An arginine on one of the target's helices gives this site its character: it sits beside a strand edge that a binder can pair with, and it asks for a negative charge. The target is the ferrous iron transporter FeoA-like domain-containing protein from Helicobacter, and the sequence shown may be one domain of it. The binder is a 74-residue minibinder.

Target sequence: MKLDTCEYNRSYKVTAINLEDIVAKERLASLGIVIGALITSLQTSAKKATISVQVHQTIIALRSEEARQIEVEPM
Starting binder sequence: NELEDKEELLDAADVIEDILKKWRKKNKDEPLTVAIDLAGLKDDSGDISALAEEVKKKLEKVAGKGAEVKIILN

Predicted starting complex, target first:
Amino acid sequence: MKLDTCEYNRSYKVTAINLEDIVAKERLASLGIVIGALITSLQTSAKKATISVQVHQTIIALRSEEARQIEVEPM
Amino acid sequence: NELEDKEELLDAADVIEDILKKWRKKNKDEPLTVAIDLAGLKDDSGDISALAEEVKKKLEKVAGKGAEVKIILN
């Protein structure tokens, strides 16, 4: 399933990162978003352009268009 | 367009501020990193970068001691 469709306050594991741009993948990795990472979906912004997630001790607002390219599975 | 990009930044910042206030009530002194990742956004005028600096300062006040706040625009 896609990260932008997750239930809030539930833990998921990243199974794929389908971004074509290697720079974008490396940026996500620097924030802790890698295959095998545990992510909790927190909230969608009012205009739904971003979603907020937690990875370890990092809280991240991501663009929804990038979140759609991140596949996860429930824990 | 630049107006939509500014609104996207402010909208994300509002959500992050609310999350930070709740998180700090539970985790008063723990290290925290906060990132607003809007990479891929084009900022030809520099106005969005100036707004991002203002947002960063506001969020740093909310996040408190031991927190790092990043806003990514590239």

That arginine is the target's Arg27, and the binder's Asp37 forms a salt bridge with it. Asp37 lies on the binder's first strand, which pairs through its backbone with the target's Gln57, Ile59 and Ala61. The binder's first helix covers the rest of the site. Its Glu7, Glu8 and Asp11 face the target's Lys47, Arg63 and the loop from Ser45 to Lys47, while Val15, Ile16, Ile19 and Trp23 cover a mostly greasy surface that includes the target's Leu42, Ile59 and Ala61.

The structures are computed, and every effect on binding described here comes from a structure prediction model, not from a laboratory test. The starting design is the first working design; a candidate replaces it only when it is predicted to bind better.

## Candidate 1: Glu8 and Ile36

This candidate carries lysine in place of Glu8 on the first helix and leucine in place of Ile36 on the first strand. The pair is expected to hurt, and the working design stays as it is. Glu8 packs against the target's Ala49 and pairs with its Arg63; Lys8 gives up both and bridges to the target's Glu65 instead. Leu36 keeps only slight contact with the target's Ala61, where Ile36 packs well. One likely reason is that a positive side chain suits a spot beside Arg63 poorly, though the leucine may share the blame.

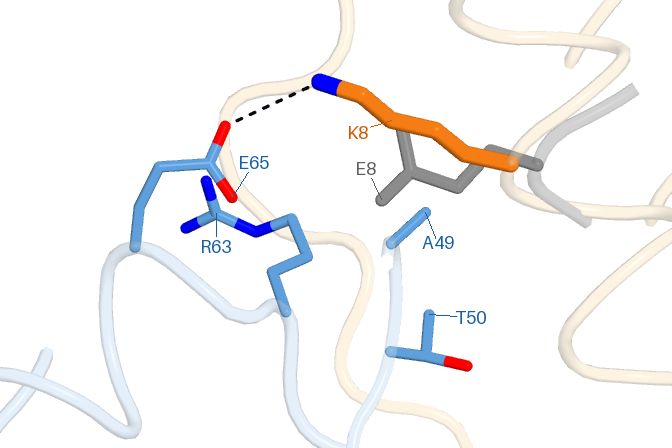
Lysine in place of Glu8, with the old side chain in gray, the new one in orange and the target's Ala49, Thr50, Arg63 and Glu65 in blue. Dashes in these pictures mark polar contacts in a single prediction; some don't hold up in repeat predictions, and the text doesn't count them.

## Candidate 2: Glu8, Glu30 and Val34

The mutations are tyrosine in place of Glu8, tyrosine in place of Glu30 in the loop before the strand, and isoleucine in place of Val34. Together they are predicted to destabilize the complex strongly, so none is kept. Tyr8 touches more of the target than Glu8 does, reaching Thr50, Leu62 and Arg63, but it loses the salt bridge. Tyr30 gains packing on the target's Gln57, and Ile34 changes little. Meanwhile the binder's Asp11 loses its hydrogen bonds to the backbone of the target's Ala46 and Lys47. The added contacts clearly do not account for the result; the bulk of the tyrosines may be part of the cost.

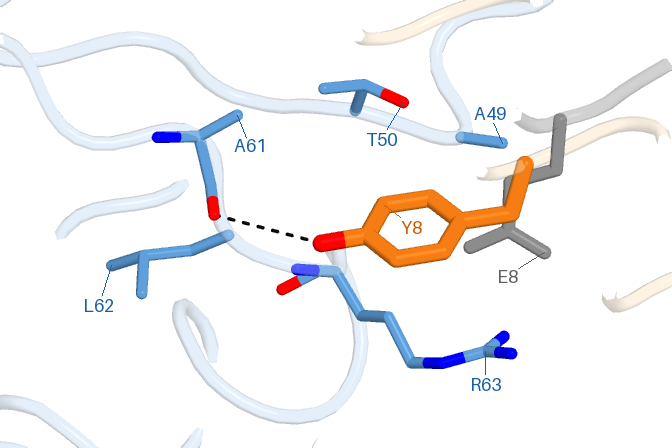
Tyrosine in place of Glu8, near the target's Ala49, Thr50, Ala61, Leu62 and Arg63.

## Candidate 3: Leu38 and Gly40

Here tyrosine stands in place of Leu38 and glutamine in place of Gly40, both in the loop after the first strand. The candidate is predicted to be harmful, and the working design is unchanged. Tyr38 still packs on the target's Arg63 and adds a hydrogen bond to Thr50, while Gln40 makes only slight contact with Glu65 and Glu66. At a distance, Asp11 again loses its hold on the backbone of the target's Ala46 and Lys47. The local contacts look no poorer than before, so they do not explain the drop.

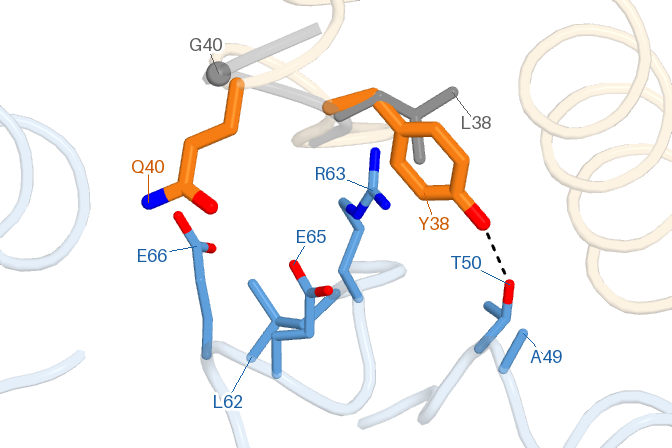
Tyrosine in place of Leu38 and glutamine in place of Gly40, near the target's Thr50, Arg63, Glu65 and Glu66.

## Candidate 4: Glu7, Glu8 and Glu30

Three acidic positions change: tryptophan in place of Glu7, aspartate in place of Glu8 and histidine in place of Glu30. This is expected to hurt, and nothing carries forward. Asp8 preserves both the packing on the target's Ala49 and the salt bridge with Arg63. His30 touches Gln57 as lightly as Glu30 does. The clearest local change is at position 7, where the salt bridge with the target's Lys47 gives way to slight contact. A large aromatic side chain may sit badly there, but the three mutations are not separated.

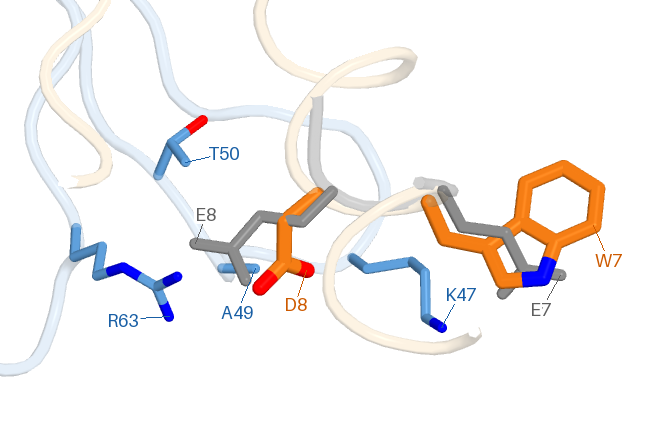
Tryptophan in place of Glu7 and aspartate in place of Glu8, near the target's Lys47, Ala49, Thr50 and Arg63.

## Candidate 5: Leu32 and Ala35

On the first strand, isoleucine comes in place of Leu32 and valine in place of Ala35. The pair is predicted to stabilize the complex, and both mutations enter the working design. Ile32 packs on the target's Ile59 just as Leu32 does. Val35 keeps the backbone pairing with Ile59 and Ala61 and the packing on Ile60, and it also reaches the target's Leu31. The larger nonpolar side chain probably helps by covering more of that greasy surface, although the contribution of Ile32 cannot be set apart.

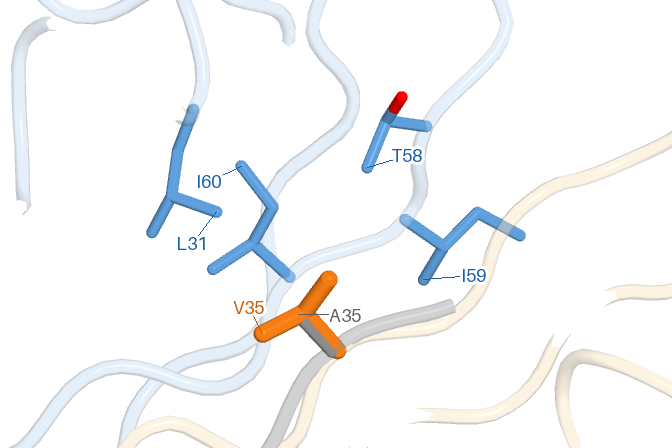
Valine in place of Ala35, near the target's Leu31, Ile59 and Ile60.

## Candidate 6: Glu7, Val15 and Ala39

This candidate has glycine in place of Glu7, threonine in place of Val15 and serine in place of Ala39. The set is predicted to be harmless, with no clear gain, so the working design stays. Gly7 gives up the salt bridge with the target's Lys47. Thr15 holds the same packing on Gln43 and Ser45 as Val15, and Ser39 adds a hydrogen bond to Arg27. Losing a charge pair without a visible penalty suggests that Glu7 matters little, unless another mutation here offsets the loss.

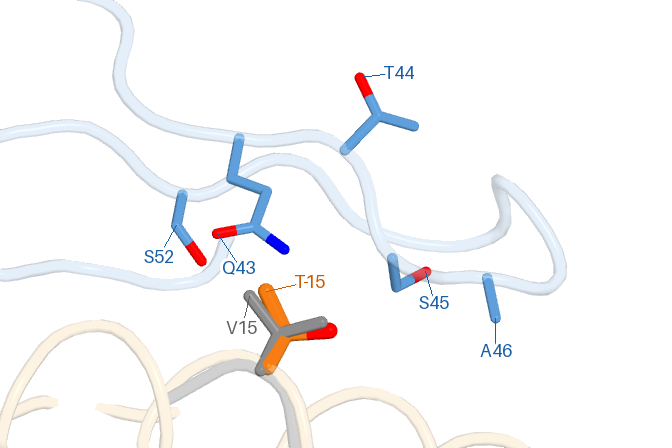
Threonine in place of Val15, near the target's Gln43 and Ser45.

## Candidate 7: Asp37, Ala39 and Asn74

Threonine goes in place of Asp37, serine in place of Ala39 and glutamine in place of Asn74 at the binder's end. The combination is predicted to destabilize the complex and is set aside. Thr37 keeps its backbone bond to the target's Ala61 and packs on Leu62, but it loses the salt bridge with Arg27 and the packing on Leu31. Ser39 bonds to Glu66, and Gln74 offers a backbone hydrogen bond to Arg27. The likely cost is that uncharged threonine cannot answer Arg27's positive charge.

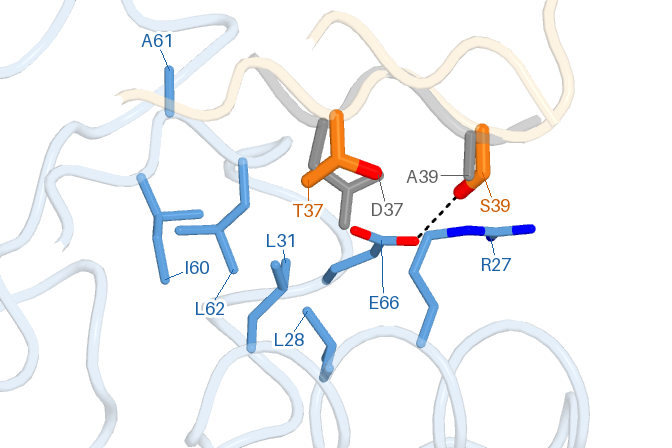
Threonine in place of Asp37 and serine in place of Ala39, near the target's Arg27, Leu31, Leu62 and Glu66.

## Candidate 8: Val15 and Asp18

Threonine returns in place of Val15, now with lysine in place of Asp18 on the same helix. The two are predicted to be helpful, and both join the working design. Thr15 again matches Val15's packing on the target's Gln43 and Ser45, and position 18 has no steady target contact before or after. Elsewhere, the binder's Trp23 packs on Ile59 and Ile32 gains contact with Gln57. The mutated side chains make no new contacts, so the source of the gain remains open.

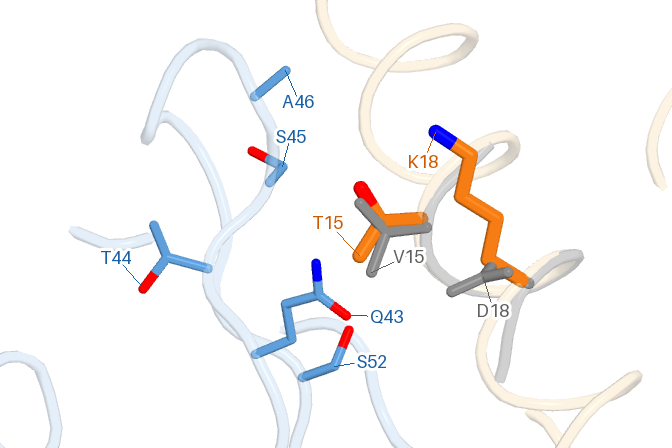
Threonine in place of Val15 and lysine in place of Asp18, near the target's Gln43, Thr44 and Ser45.

## Candidate 9: Asp37 and Ala39

Threonine in place of Asp37 and serine in place of Ala39 are tried again, this time without the change at Asn74. They are expected to hurt, so Asp37 and Ala39 remain. The contacts shift as before: the salt bridge with the target's Arg27 and the packing on Leu31 disappear, while Thr37 touches Leu62 and Ser39 bonds to Glu66. The glutamine at position 74 is therefore not needed for a predicted loss. The missing negative charge is still the simplest inference.

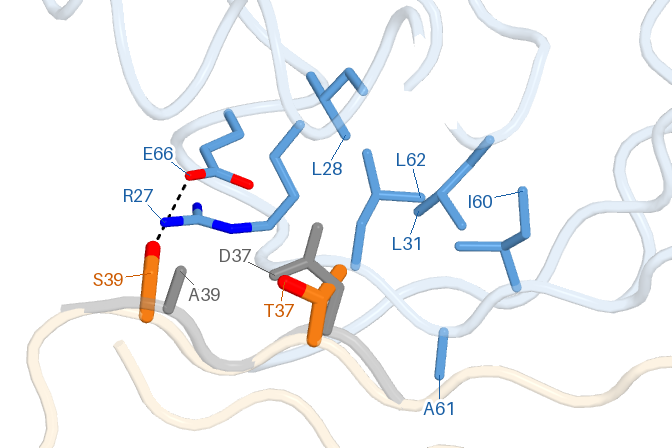
Threonine in place of Asp37 and serine in place of Ala39, without a change at Asn74, near the target's Arg27, Leu31, Leu62 and Glu66.

## Candidate 10: Glu7 and Ile19

Glycine again takes the place of Glu7, joined by valine in place of Ile19 in the middle of the helix. The prediction is that both together are harmless, and the working design does not move. Gly7 drops the salt bridge with the target's Lys47. Val19 continues to pack on Leu42 and Ile59 and also touches Gln43. A slightly smaller nonpolar side chain seems to fit this greasy patch as well as the original.

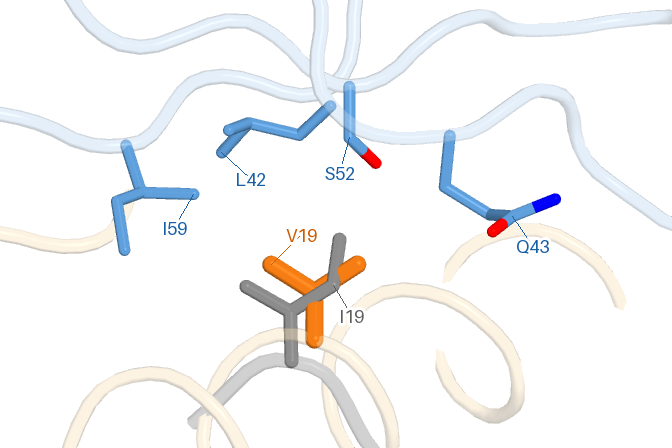
Valine in place of Ile19, near the target's Leu42, Gln43 and Ile59.

## Candidate 11: Thr15, Trp23 and Val35

The mutations are tryptophan in place of Thr15, serine in place of Trp23 and phenylalanine in place of Val35. A large destabilization of the complex is predicted, and all three are dropped. Trp15 packs on the target's Gln43, Thr44 and Ser45, yet Asp11 nearby loses its contacts with Lys47. Ser23 abandons Ile59 altogether. Phe35 trades Ile60 for Arg27 while staying on Leu31. Two oversized aromatics and one small polar residue probably disturb the fit, but their shares are unknown.

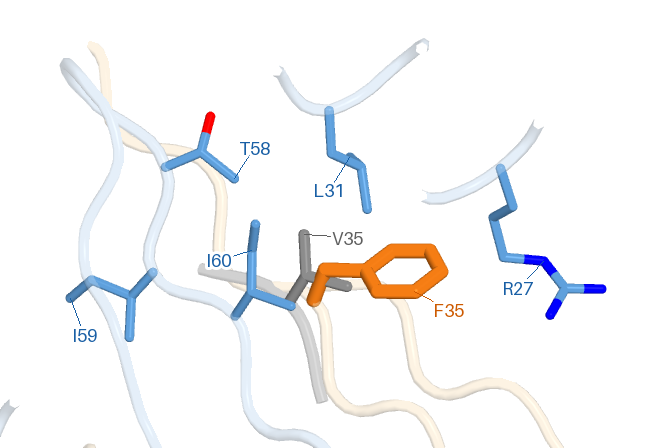
Phenylalanine in place of Val35, near the target's Arg27, Leu31, Ile59 and Ile60.

## Candidate 12: Ile32, Asp37 and Leu41

Threonine in place of Ile32, glutamate in place of Asp37 and phenylalanine in place of Leu41 make up this candidate. It is predicted to be harmful, and the working design stands. Thr32 loses the side-chain packing on the target's Gln57 and Ile59, though its backbone now bonds to Gln57. Glu37 keeps the salt bridge with Arg27 but not the packing on Leu31. Phe41 gains contact with Arg63. Placing a more polar side chain against Ile59 is one plausible cost.

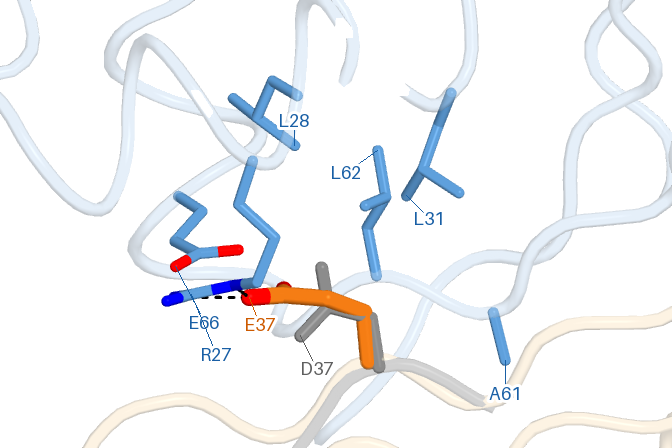
Glutamate in place of Asp37, near the target's Arg27, Leu31, Ala61 and Glu66.

## Candidate 13: Glu8, Ile19 and Ile32

Tyrosine is placed at three sites, in place of Glu8, Ile19 and Ile32. The set is expected to hurt badly, and none of it is kept. Tyr8 retains the target's Ala49 but not the salt bridge with Arg63. Tyr19 still packs on Leu42 and Ile59, whereas Tyr32 loses Ile59 and only grazes Gln57. Asp11 also lets go of the backbone of Ala46 and Lys47. Tyrosine's extra size is the likely problem, without showing which site suffers most.

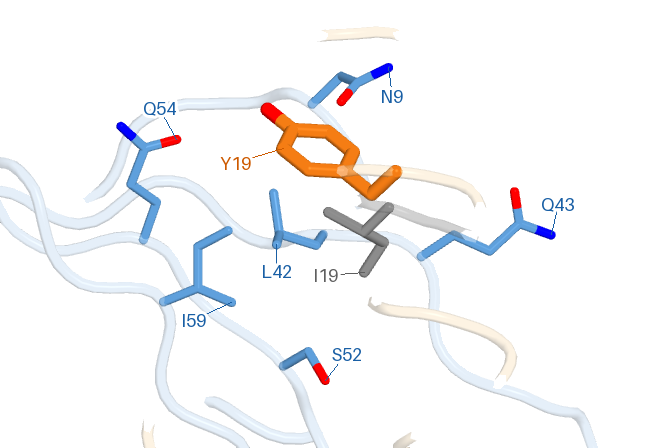
Tyrosine in place of Ile19, near the target's Leu42, Gln43 and Ile59.

## Candidate 14: Asp11 and Leu41

Glutamate comes in place of Asp11 and isoleucine in place of Leu41. No real change is expected, so the pair is predicted to be harmless and the working design is kept. Glu11 loses the hydrogen bond to the target's Ser45 and the contacts with Ala46, but it still bonds to the backbone of Lys47 and gains a salt bridge with that lysine. Ile41 touches Arg63 as lightly as Leu41 does. Keeping the negative charge near Lys47 may be what offsets the lost contacts.

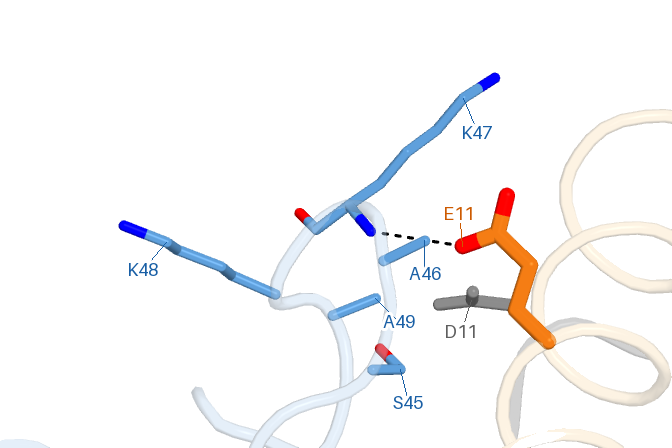
Glutamate in place of Asp11, near the target's Ser45, Ala46 and Lys47.

## Candidate 15: Ile36, Leu38 and Leu41

Arginine in place of Ile36 is combined with isoleucine in place of Leu38 and methionine in place of Leu41. The complex is predicted to be strongly destabilized, and the mutations are discarded. Arg36 loses the packing on the target's Ala61 and brings a positive charge close to Arg63. Ile38 only grazes Arg63, where Leu38 packs on it. Farther off, Ile19 and Trp23 lose Ile59. Repulsion between like charges is a reasonable inference, with the other two changes possibly adding to the damage.

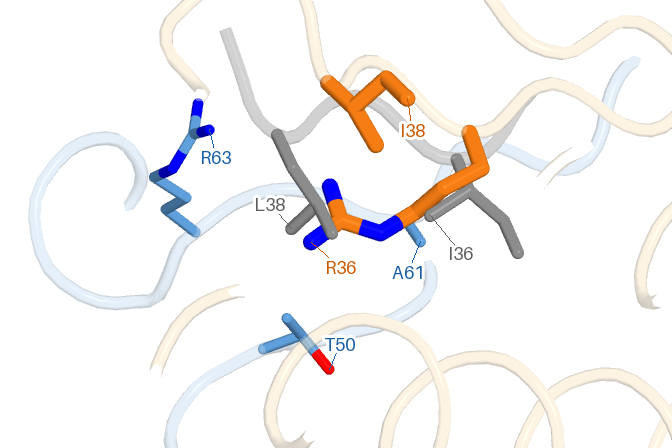
Arginine in place of Ile36 and isoleucine in place of Leu38, near the target's Thr50, Ala61 and Arg63.

## Candidate 16: Asp11, Pro31 and Asp37

Alanine is placed at Asp11 and at Pro31, and glutamate in place of Asp37. This is predicted to be very harmful, so the working design remains. Ala11 loses every hydrogen bond to the target's 45 to 47 loop, leaving slight contact. Ala31 loses the backbone bond to Gln57. Glu37 no longer reaches Arg27 and still sits near the like-charged Glu66. Loss of polar and charged contacts at several places is the likely cause, with no way to rank them.

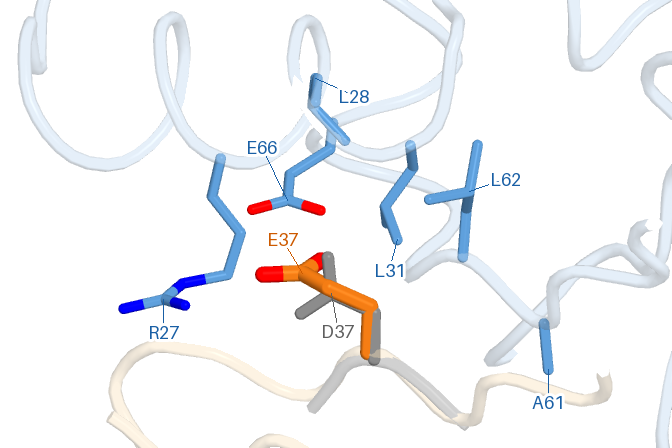
Glutamate in place of Asp37, here alongside alanine at positions 11 and 31, near the target's Arg27, Leu31, Ala61 and Glu66.

## Candidate 17: Glu8, Ile19 and Leu41

This candidate brings isoleucine in place of Glu8, valine in place of Ile19 and valine in place of Leu41. It is predicted to stabilize the complex, and all three mutations enter the working design. Ile8 gives up the salt bridge with the target's Arg63 but still packs on Ala49. Val19 covers Leu42, Gln43 and Ile59, and Val41 touches Arg63 only lightly. Ile32 also reaches Thr58, and the backbone of Leu38 bonds to Arg63. A nonpolar side chain plausibly suits Ala49, but the gain belongs to the set.

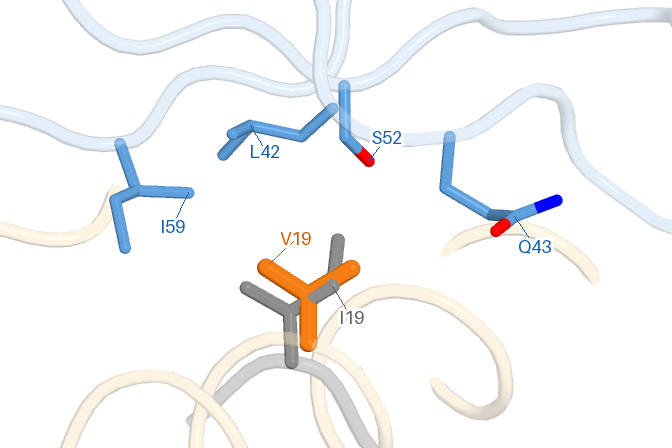
Valine in place of Ile19, here alongside isoleucine at position 8 and valine at position 41, near the target's Leu42, Gln43 and Ile59.

## The final design and what the target wants

The last working design is the overall best, and it is predicted to bind far better than the start. It carries Ile8, Thr15, Lys18, Val19, Ile32, Val35 and Val41.

Final binder sequence: NELEDKEILLDAADTIEKVLKKWRKKNKDEPITVVIDLAGVKDDSGDISALAEEVKKKLEKVAGKGAEVKIILN

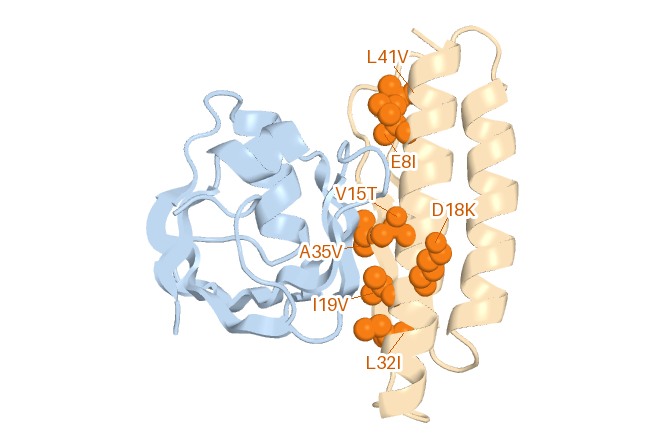
The whole final complex, with the target in pale blue, the binder in pale orange and the side chains that differ from the start as orange spheres.

The predictions favor an acid at position 37, opposite the target's Arg27. Aspartate is the best choice seen: threonine and glutamate both come with losses, though always alongside other mutations. Position 11 also favors an acid facing the loop from Ser45 to Lys47. Glutamate appears tolerable there, while alanine occurs only in a much weaker candidate. Glu7 seems dispensable, since glycine appears twice without a predicted penalty.

Against the target's Leu31, Leu42 and Ile59 to Ala61, the predictions favor compact nonpolar side chains: valine or isoleucine at 19, isoleucine at 32 and 36, and valine at 35. Threonine serves well at 15, beside Gln43 and Ser45. At position 8, isoleucine belongs to a helpful set, while lysine and tyrosine appear only in harmful ones.

The patterns to avoid are positive charge near the target's Arg63 and large aromatics forced into positions 8, 15, 19, 32 or 35. More contacts alone are not a safe guide, because several candidates gain them and are still predicted to bind worse. Most mutations were tried in company, so these remain leanings to test one at a time.